The starting design is a helical minibinder of 89 residues, modelled against a cereblon homolog from Apocrita.

Target: MWQTVVCCLLNYSPMGSKHLFDTTTSYILCRRCGADLADTKHIINHLSPEANIAINQTIFEQKDVAVQVFSNSLGIKFYSISFSNTKCTAINNWQQNFTWYPGYAWKPCICKQCGVHHGWVFEPIESIDFNPNQPSKKGFFVLKLAFLLNKKFADSLIVVPKSYMN

Starting design: DVEKDLEKVVKLVERIIYNSSNIKEDAKELLAILKKMLESDEVSEELKKYLQKLYDIVSSMLPSKFFGISPASIGELVDILFEIRNSPR

A model of the two together, with the target as the first chain:
């Protein structure tokens, strides 16, 4: 008889709400124009040897996010986080020079709505000929934090926490 | 005039962003036009702010023995080009 098995299956039934973390409340917008840009569920930690440092942060309600610090051509530092997928639109040709990720070519990417520069996309060199315009699913994005806006918290921009200074 | 010079600036920056074969020569021509515009009374102070930033970025790239364009440098150029296109004259 199925009585014992039914009890186990019924206990599985109230495994709580499948209402996990509501990722739609953590969506990321272009700070310049408000266009949808990324979902926080696609945040990844893909560290570059070219980053000055990586800082562990809770940001966009995601724990253990690696915030990478890069320098621009004038030596001014900026913060970035990485995504497996975004709506950031790649422009230009694939370039390999000075790549931040060995084995990857790169393009800048912009907001598809207003054109503000958000960051870069990286694509494995072996696949750029088959994906000349936009990255494949093997690519990833590195976006500047300064132009990201948490849809849930309009003024939630990343700030380096004091705990990293100790 | 200011509009013609600005069109040349935009086109030269686009050529540099696309990593054309004459980046070093394009950068030198760009710096000359930028210097002229920064000294002009016909250019607004708001536009001069972005032109000065562009001048500084391109100048920092020019001394390189190998004029290569890094991700950070391209990002700065794309960012400034956006601001120039969206600034009042």
């Amino acid at each position: 008889m199925w009585q014992t098995v039914v009890c186990c299956l019924l206990n599985y039934s109230p495994m709580g709400s499948k209402h996990l973390f509501d990722t739609t409340t953590s969506y990321i917008l272009c700070r310049r124009c408000g266009a949808d840009l990324a979902d926080t569920k696609h945040i990844i930690n893909h560290l570059s040897p070219e980053a000055n440092i990586a800082i562990n942060q809770t940001i966009f309600e995601q724990k253990d996010v690696a915030v990478q610090v890069f320098s621009n051509s004038l030596g001014i530092k900026f913060y970035s986080i990485s995504f497996s997928n975004t709506k950031c639109t790649a422009i230009n040709n694939w370039q390999q020079n000075f790549t931040w990720y060995p084995g990857y070519a790169w393009k800048p990417c912009i907001c598809k709505q207003c054109g503000v520069h958000h960051g870069w996309v990286f694509e494995p060199i072996e696949s750029i000929d088959f994906n000349p315009n936009q990255p494949s699913k093997k690519g990833f994005f590195v976006l500047k934090l300064a132009f990201l806006l948490n849809k849930k918290f309009a003024d939630s921009l990343i700030v380096v926490p004091k705990s990293y200074m100790n | 005039d200011v509009e013609k010079d600005l069109e040349k600036v935009v086109k030269l920056v686009e050529r540099i962003i696309y990593n054309s074969s004459n980046i070093k020569e394009d950068a030198k021509e760009l710096l000359a036009i930028l210097k002229k515009m920064l000294e002009s009374d016909e250019v607004s102070e708001e536009l001069k702010k972005y032109l000065q930033k562009l001048y500084d970025i391109v100048s920092s790239m020019l001394p390189s023995k190998f004029f290569g364009i890094s991700p950070a440098s391209i990002g700065e150029l794309v960012d400034i080009l956006f601001e120039i296109r969206n600034s009042p004259r």

The binder rests mainly on its fourth helix. Near the start of that helix, P71 sits among the target's aromatic F98, W100, W106 and W120. Further along, F82 lies against target R32, G115 and V116, while D79 and E83 form salt bridges with target K144 and R32. The first and third helices and nearby loops add contacts around the edge.

All structures and effects described here come from computer prediction, and none has been confirmed by experiment. Each step makes one or more substitutions in the template, the best design so far, and is compared with it.

## Step 1: P71V

With P71V, the binder is predicted to bind far more weakly. The proline packs into the target's aromatic cluster and makes a backbone hydrogen bond to W120, whereas the valine variant has no reliable placement. Proline's compact ring probably fits the aromatic faces and steadies the start of the helix in a way that branched valine cannot.

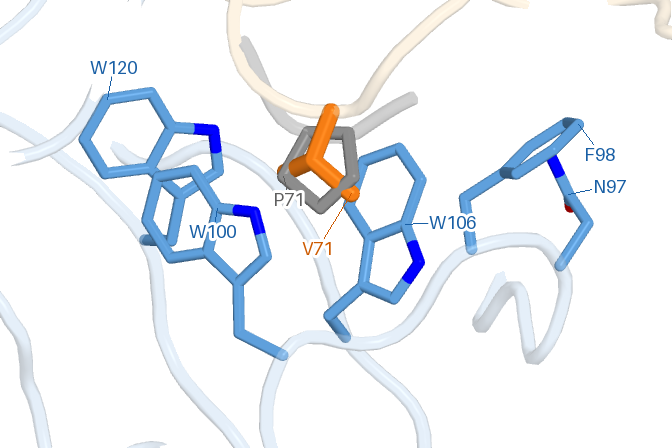
P71V laid onto the template's pose by target F98, W100, W106 and W120, with the old side chain gray, the new one orange and target residues blue. Only one of the repeated predictions is pictured each time, with dashes for its possible hydrogen bonds; a bond that most other predictions lack is treated as absent in the text.

## Step 2: F82I

F82I, in the fourth helix, sends computed binding sharply down. Phenylalanine lies against target R32, G115 and V116, but isoleucine only grazes them. Both are hydrophobic, so the likely difference is the reach and flat face of the ring.

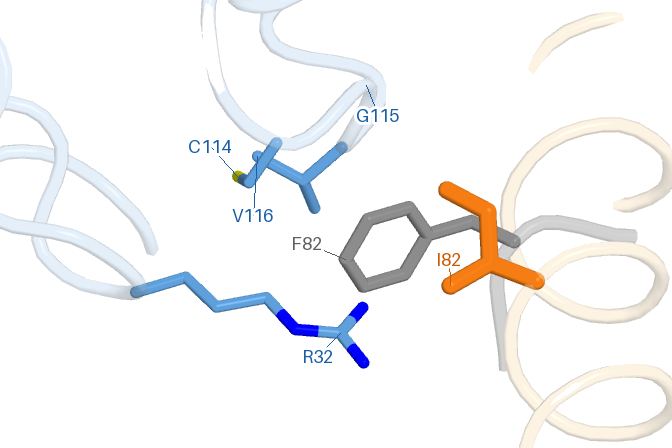
F82I beside target R32, G115 and V116.

## Step 3: D56W and S73H

Predicted affinity is lower with D56W and S73H together. In the third helix, tryptophan only brushes target L74, as aspartate does. In the fourth, histidine presses against the target's own S73, which the binder's serine hardly reaches. These contacts do not explain the decline, and neither substitution can be singled out.

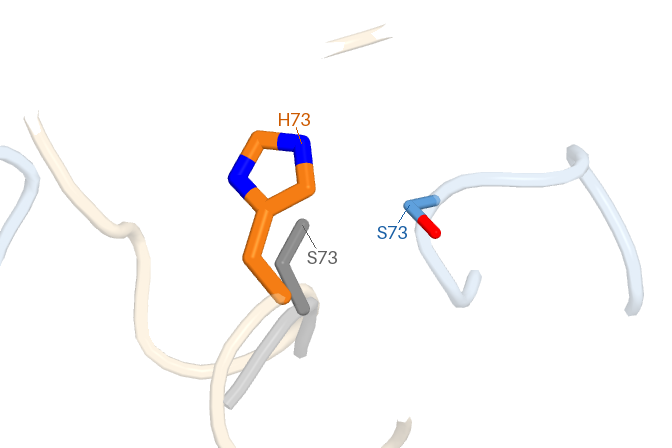
The binder's S73H beside target S73.

## Step 4: Y18R

Y18R leaves predicted affinity about the same. The tyrosine, in the first helix, only skims target N92 and N93, and arginine finds no lasting partner. The backbone hydrogen bond from binder I17 to target N92 also disappears, so this edge seems to tolerate some change. The starting design remains the template.

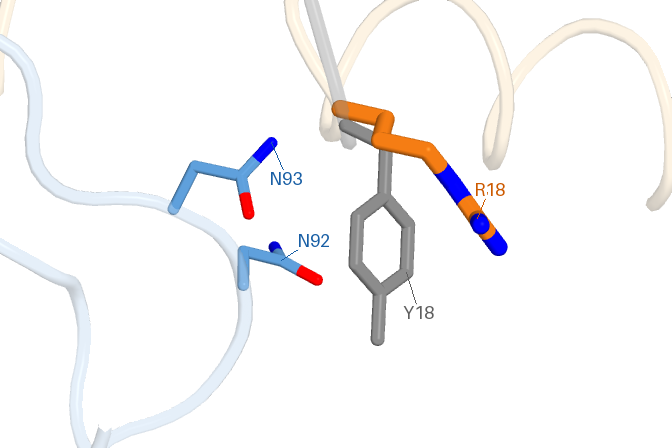
Y18R near target N92 and N93.

## Step 5: A72I and G75S

Combining A72I and G75S makes computed binding fall steeply. Both enlarge small residues on the fourth helix. Isoleucine adds target F78 and W100 to alanine's contact with N72, and serine packs against target W120, which glycine scarcely meets.

However, the binder shifts. It gains contacts around the first helix, but F82 leaves target G115 and V116, and E83 loses its salt bridge to R32. Added bulk at one or both positions may lever the far end of the helix away.

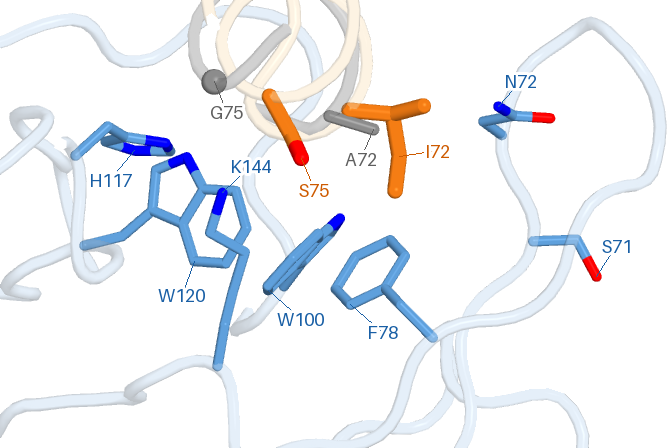
A72I and G75S among target N72, F78, W100, H117 and W120.

## Step 6: E76T

With E76T, the binder is predicted to bind more tightly. Threonine keeps the fourth helix's hydrogen bond to target N72, though not glutamate's packing against it. Binder I57 now reaches N72 too, and binder S73 forms hydrogen bonds with target S73, including its backbone, while binder S70 loosens from target F98.

A shorter, uncharged side chain may let the neighbouring residues settle closer to this polar patch. The E76T design becomes the template.

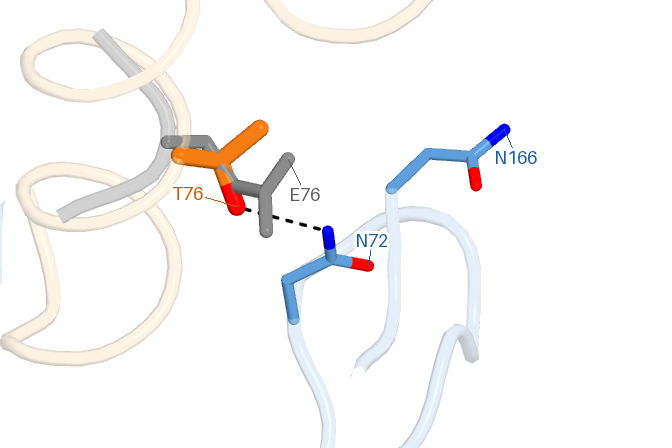
E76T with target N72 and N166.

## Step 7: N19D and S60Y

Predicted affinity is much lower with N19D and S60Y. The loop residue N19 rests on target Q95, but aspartate holds no stable contact. In the third helix, tyrosine still touches target S73 but gives up serine's hydrogen bond to it and the packing on L74.

Binder S73 also loses its hydrogen bonds, and I57 leaves target N72. A large ring may crowd this patch, although the new charge at position 19 could contribute as well.

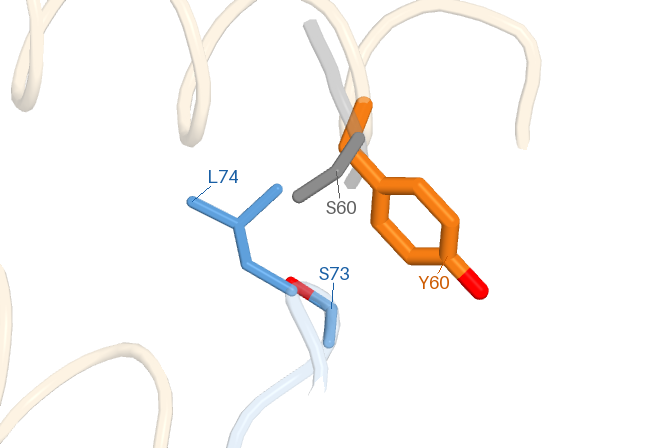
S60Y beside target S73 and L74.

## Step 8: P71E and F82T

P71E with F82T is predicted to bind far more weakly. The template's contacts with the aromatic cluster and the R32 patch give way to a complex that cannot be modelled with confidence. Glutamate would put a charge among hydrophobic rings, and threonine lacks phenylalanine's broad face. Either could be responsible, since each position has already proved sensitive alone.

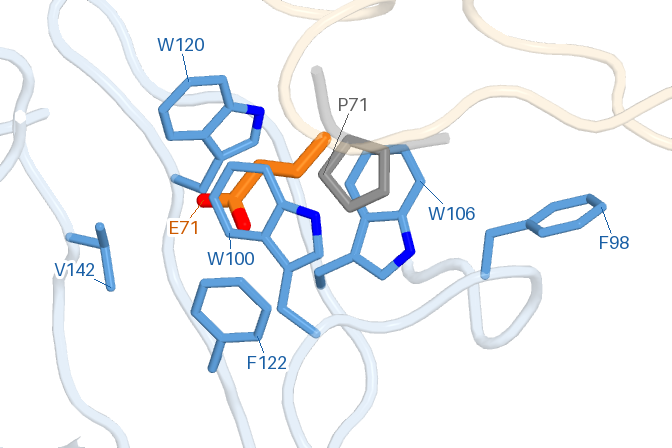
P71E laid onto the template's pose among target F98, W100, W106 and W120.

## Step 9: N19Y and S70M

Computed binding goes down with the loop substitutions N19Y and S70M. Methionine packs against target F98, which serine only grazes, but tyrosine gives up asparagine's contact with target Q95. That contact also disappears in step 7, hinting that N19 is useful, though neither step isolates it.

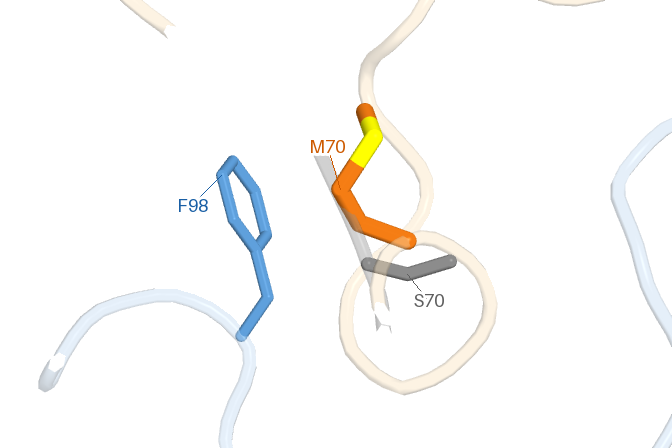
S70M beside target F98.

## Step 10: V78S

V78S, in the fourth helix, lowers predicted affinity. Valine packs against target P108 and H117, while serine keeps only H117. Binder S73 loses its hydrogen bonds too, and contacts gained by binder Y18 and S70 do not make up the difference. Valine's methyl groups probably suit the nonpolar ring of P108 better than a hydroxyl does.

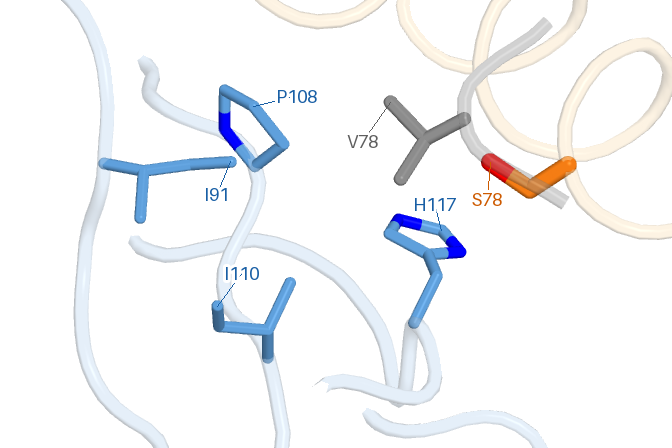
V78S near target I91, P108, I110 and H117.

## Step 11: I57V and F82Y

When I57V and F82Y are combined, predicted affinity is much lower. In the third helix, the shorter valine keeps target L74 but no longer reaches N72. Tyrosine preserves phenylalanine's packing and adds a hydrogen bond to target R32. Elsewhere, binder S60 stops packing against target S73 and binder S73 loses its hydrogen bonds, which points tentatively to trouble around position 57.

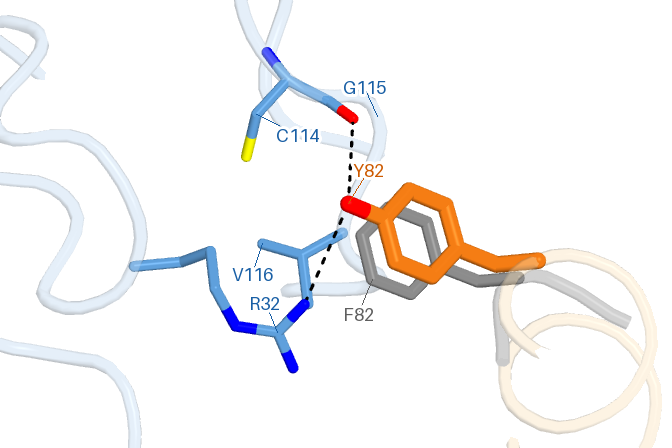
F82Y, from the double variant, beside target R32, G115 and V116.

## Step 12: F82Y

F82Y alone leaves computed binding essentially unchanged, and the template stays. Tyrosine covers target R32, G115 and V116 as phenylalanine does, this time without the hydrogen bond. Either ring appears to serve, so the drop in step 11 probably comes from I57V or from the combination.

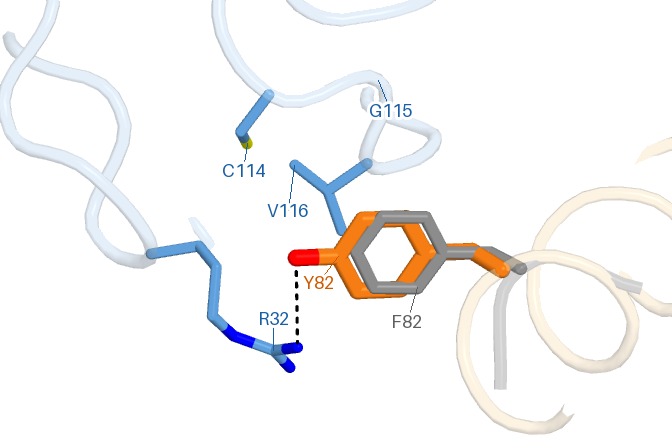
F82Y alone beside target R32, G115 and V116.

## Step 13: I57Y

Predicted affinity holds about level with I57Y, which is not carried forward. Tyrosine keeps target L74 and loses N72. Binder S60 lets go of target S73, while binder F66 and I69 gain packing on target F98, perhaps in compensation. Valine also loses N72 in step 11, so that contact alone is unlikely to explain the large drop there.

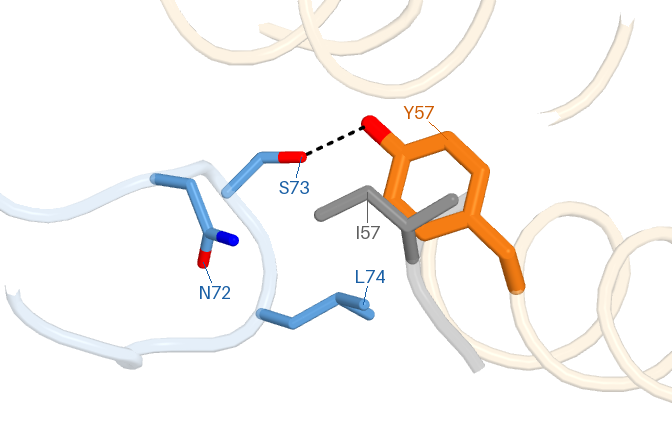
I57Y near target N72, S73 and L74.

## Step 14: F82I

F82I, now on the E76T template, is predicted to bind much more weakly. Isoleucine keeps no consistent hold on the R32 patch, and the binder shifts, losing packing at the distant Y18 and S60. Together with steps 2 and 12, this suggests that an aromatic ring here helps seat the whole binder.

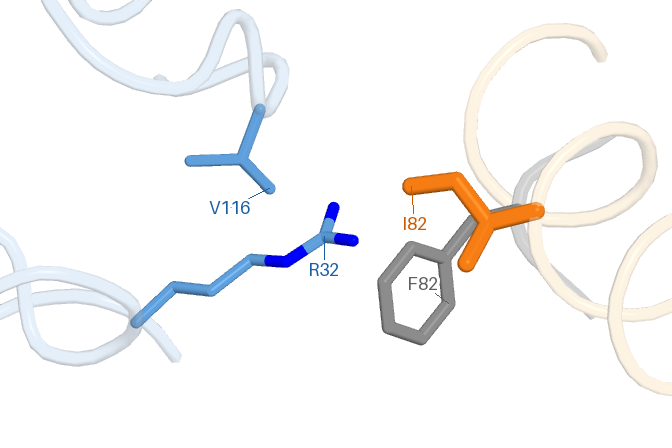
F82I near target R32 and V116, with the old binder laid onto the new pose.

## Step 15: Y18K and I69L

Computed binding goes up with Y18K and I69L. Lysine packs against target N92, as tyrosine does in the current template. In the loop before the fourth helix, I69 by now only brushes the target, whereas leucine restores the backbone hydrogen bond to target N97 seen in the starting design.

Leucine branches further from the backbone, which may let the loop sit better, but the gain belongs to the pair. Both substitutions join E76T in the template.

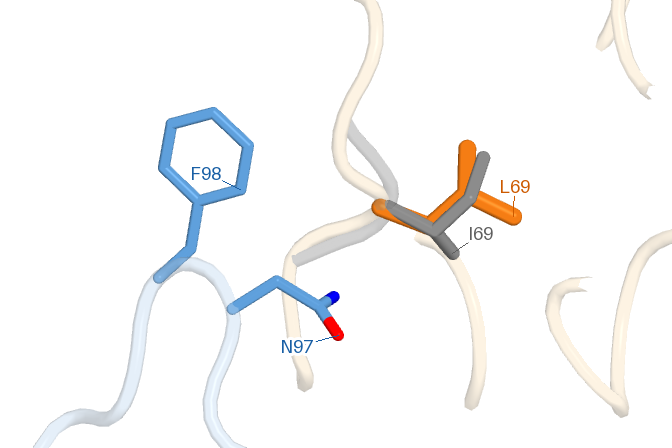
I69L beside target N97 and F98.

## Step 16: G75E

G75E brings a large fall in predicted affinity. Glycine makes a backbone hydrogen bond to target H117. Glutamate replaces it with packing on target N72, F78 and W120 and a salt bridge to K144, but the binder moves, pulling I57 off target N72 and L74 and I17 off target Q95. As step 5 hints, there seems to be little room here, even for a side chain that finds partners.

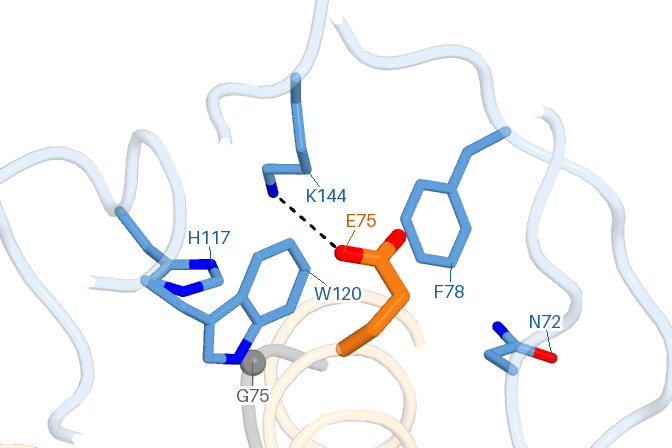
G75E among target N72, F78, H117, W120 and K144.

## Step 17: S73T

With the binder's S73T, computed binding stays about where it is, and the template is kept. Threonine makes the same hydrogen bonds to target S73 as serine does. The shared hydroxyl appears to do the work, with little added by the methyl group.

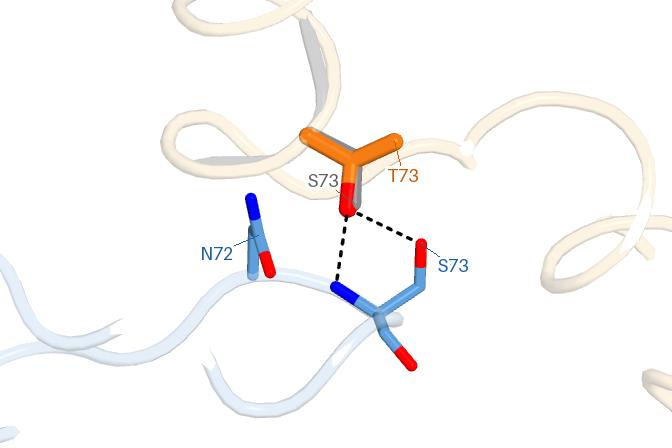
The binder's S73T beside target N72 and S73.

## What this target favors

The best design overall is the template from step 15, carrying Y18K, I69L and E76T. It is predicted to bind more tightly than the starting design, and its interface is modelled with confidence.

Final design: DVEKDLEKVVKLVERIIKNSSNIKEDAKELLAILKKMLESDEVSEELKKYLQKLYDIVSSMLPSKFFGLSPASIGTLVDILFEIRNSPR

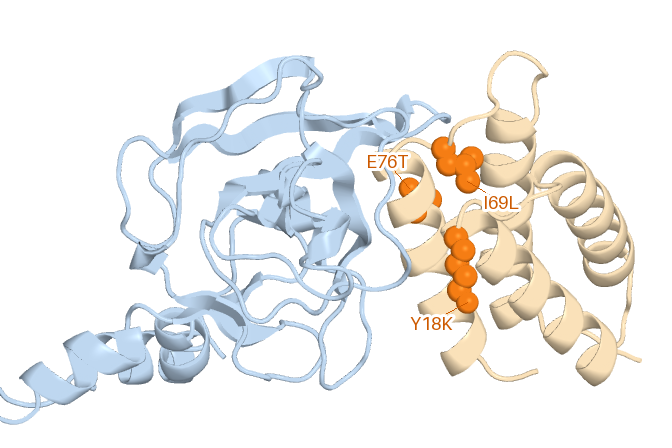
The final complex, with the target pale blue, the binder pale orange and the side chains that differ from the start as orange spheres.

The predictions favor a fourth helix anchored by proline at binder position 71, in the target's aromatic cluster, and by phenylalanine or tyrosine at 82, against target R32, G115 and V116. Between these anchors, they favor glycine at 75 and nonpolar valine at 78. The salt bridges from binder D79 and E83 to target K144 and R32 persist, although neither binder residue is varied.

Around target N72, S73 and L74, small hydroxyl side chains fare well: threonine at binder position 76, serine or threonine at 73 and, less certainly, serine at 60. Position 57 accepts isoleucine or tyrosine. At the edge, binder K18 and L69 are favored as a pair, with L69 offering its backbone to target N97.

The predictions argue against replacing the proline, removing the ring at 82, putting serine at 78 or adding bulk at 75 and possibly 72. On this target, a new local contact seems to be worth little if it moves the binder off the contacts it already has.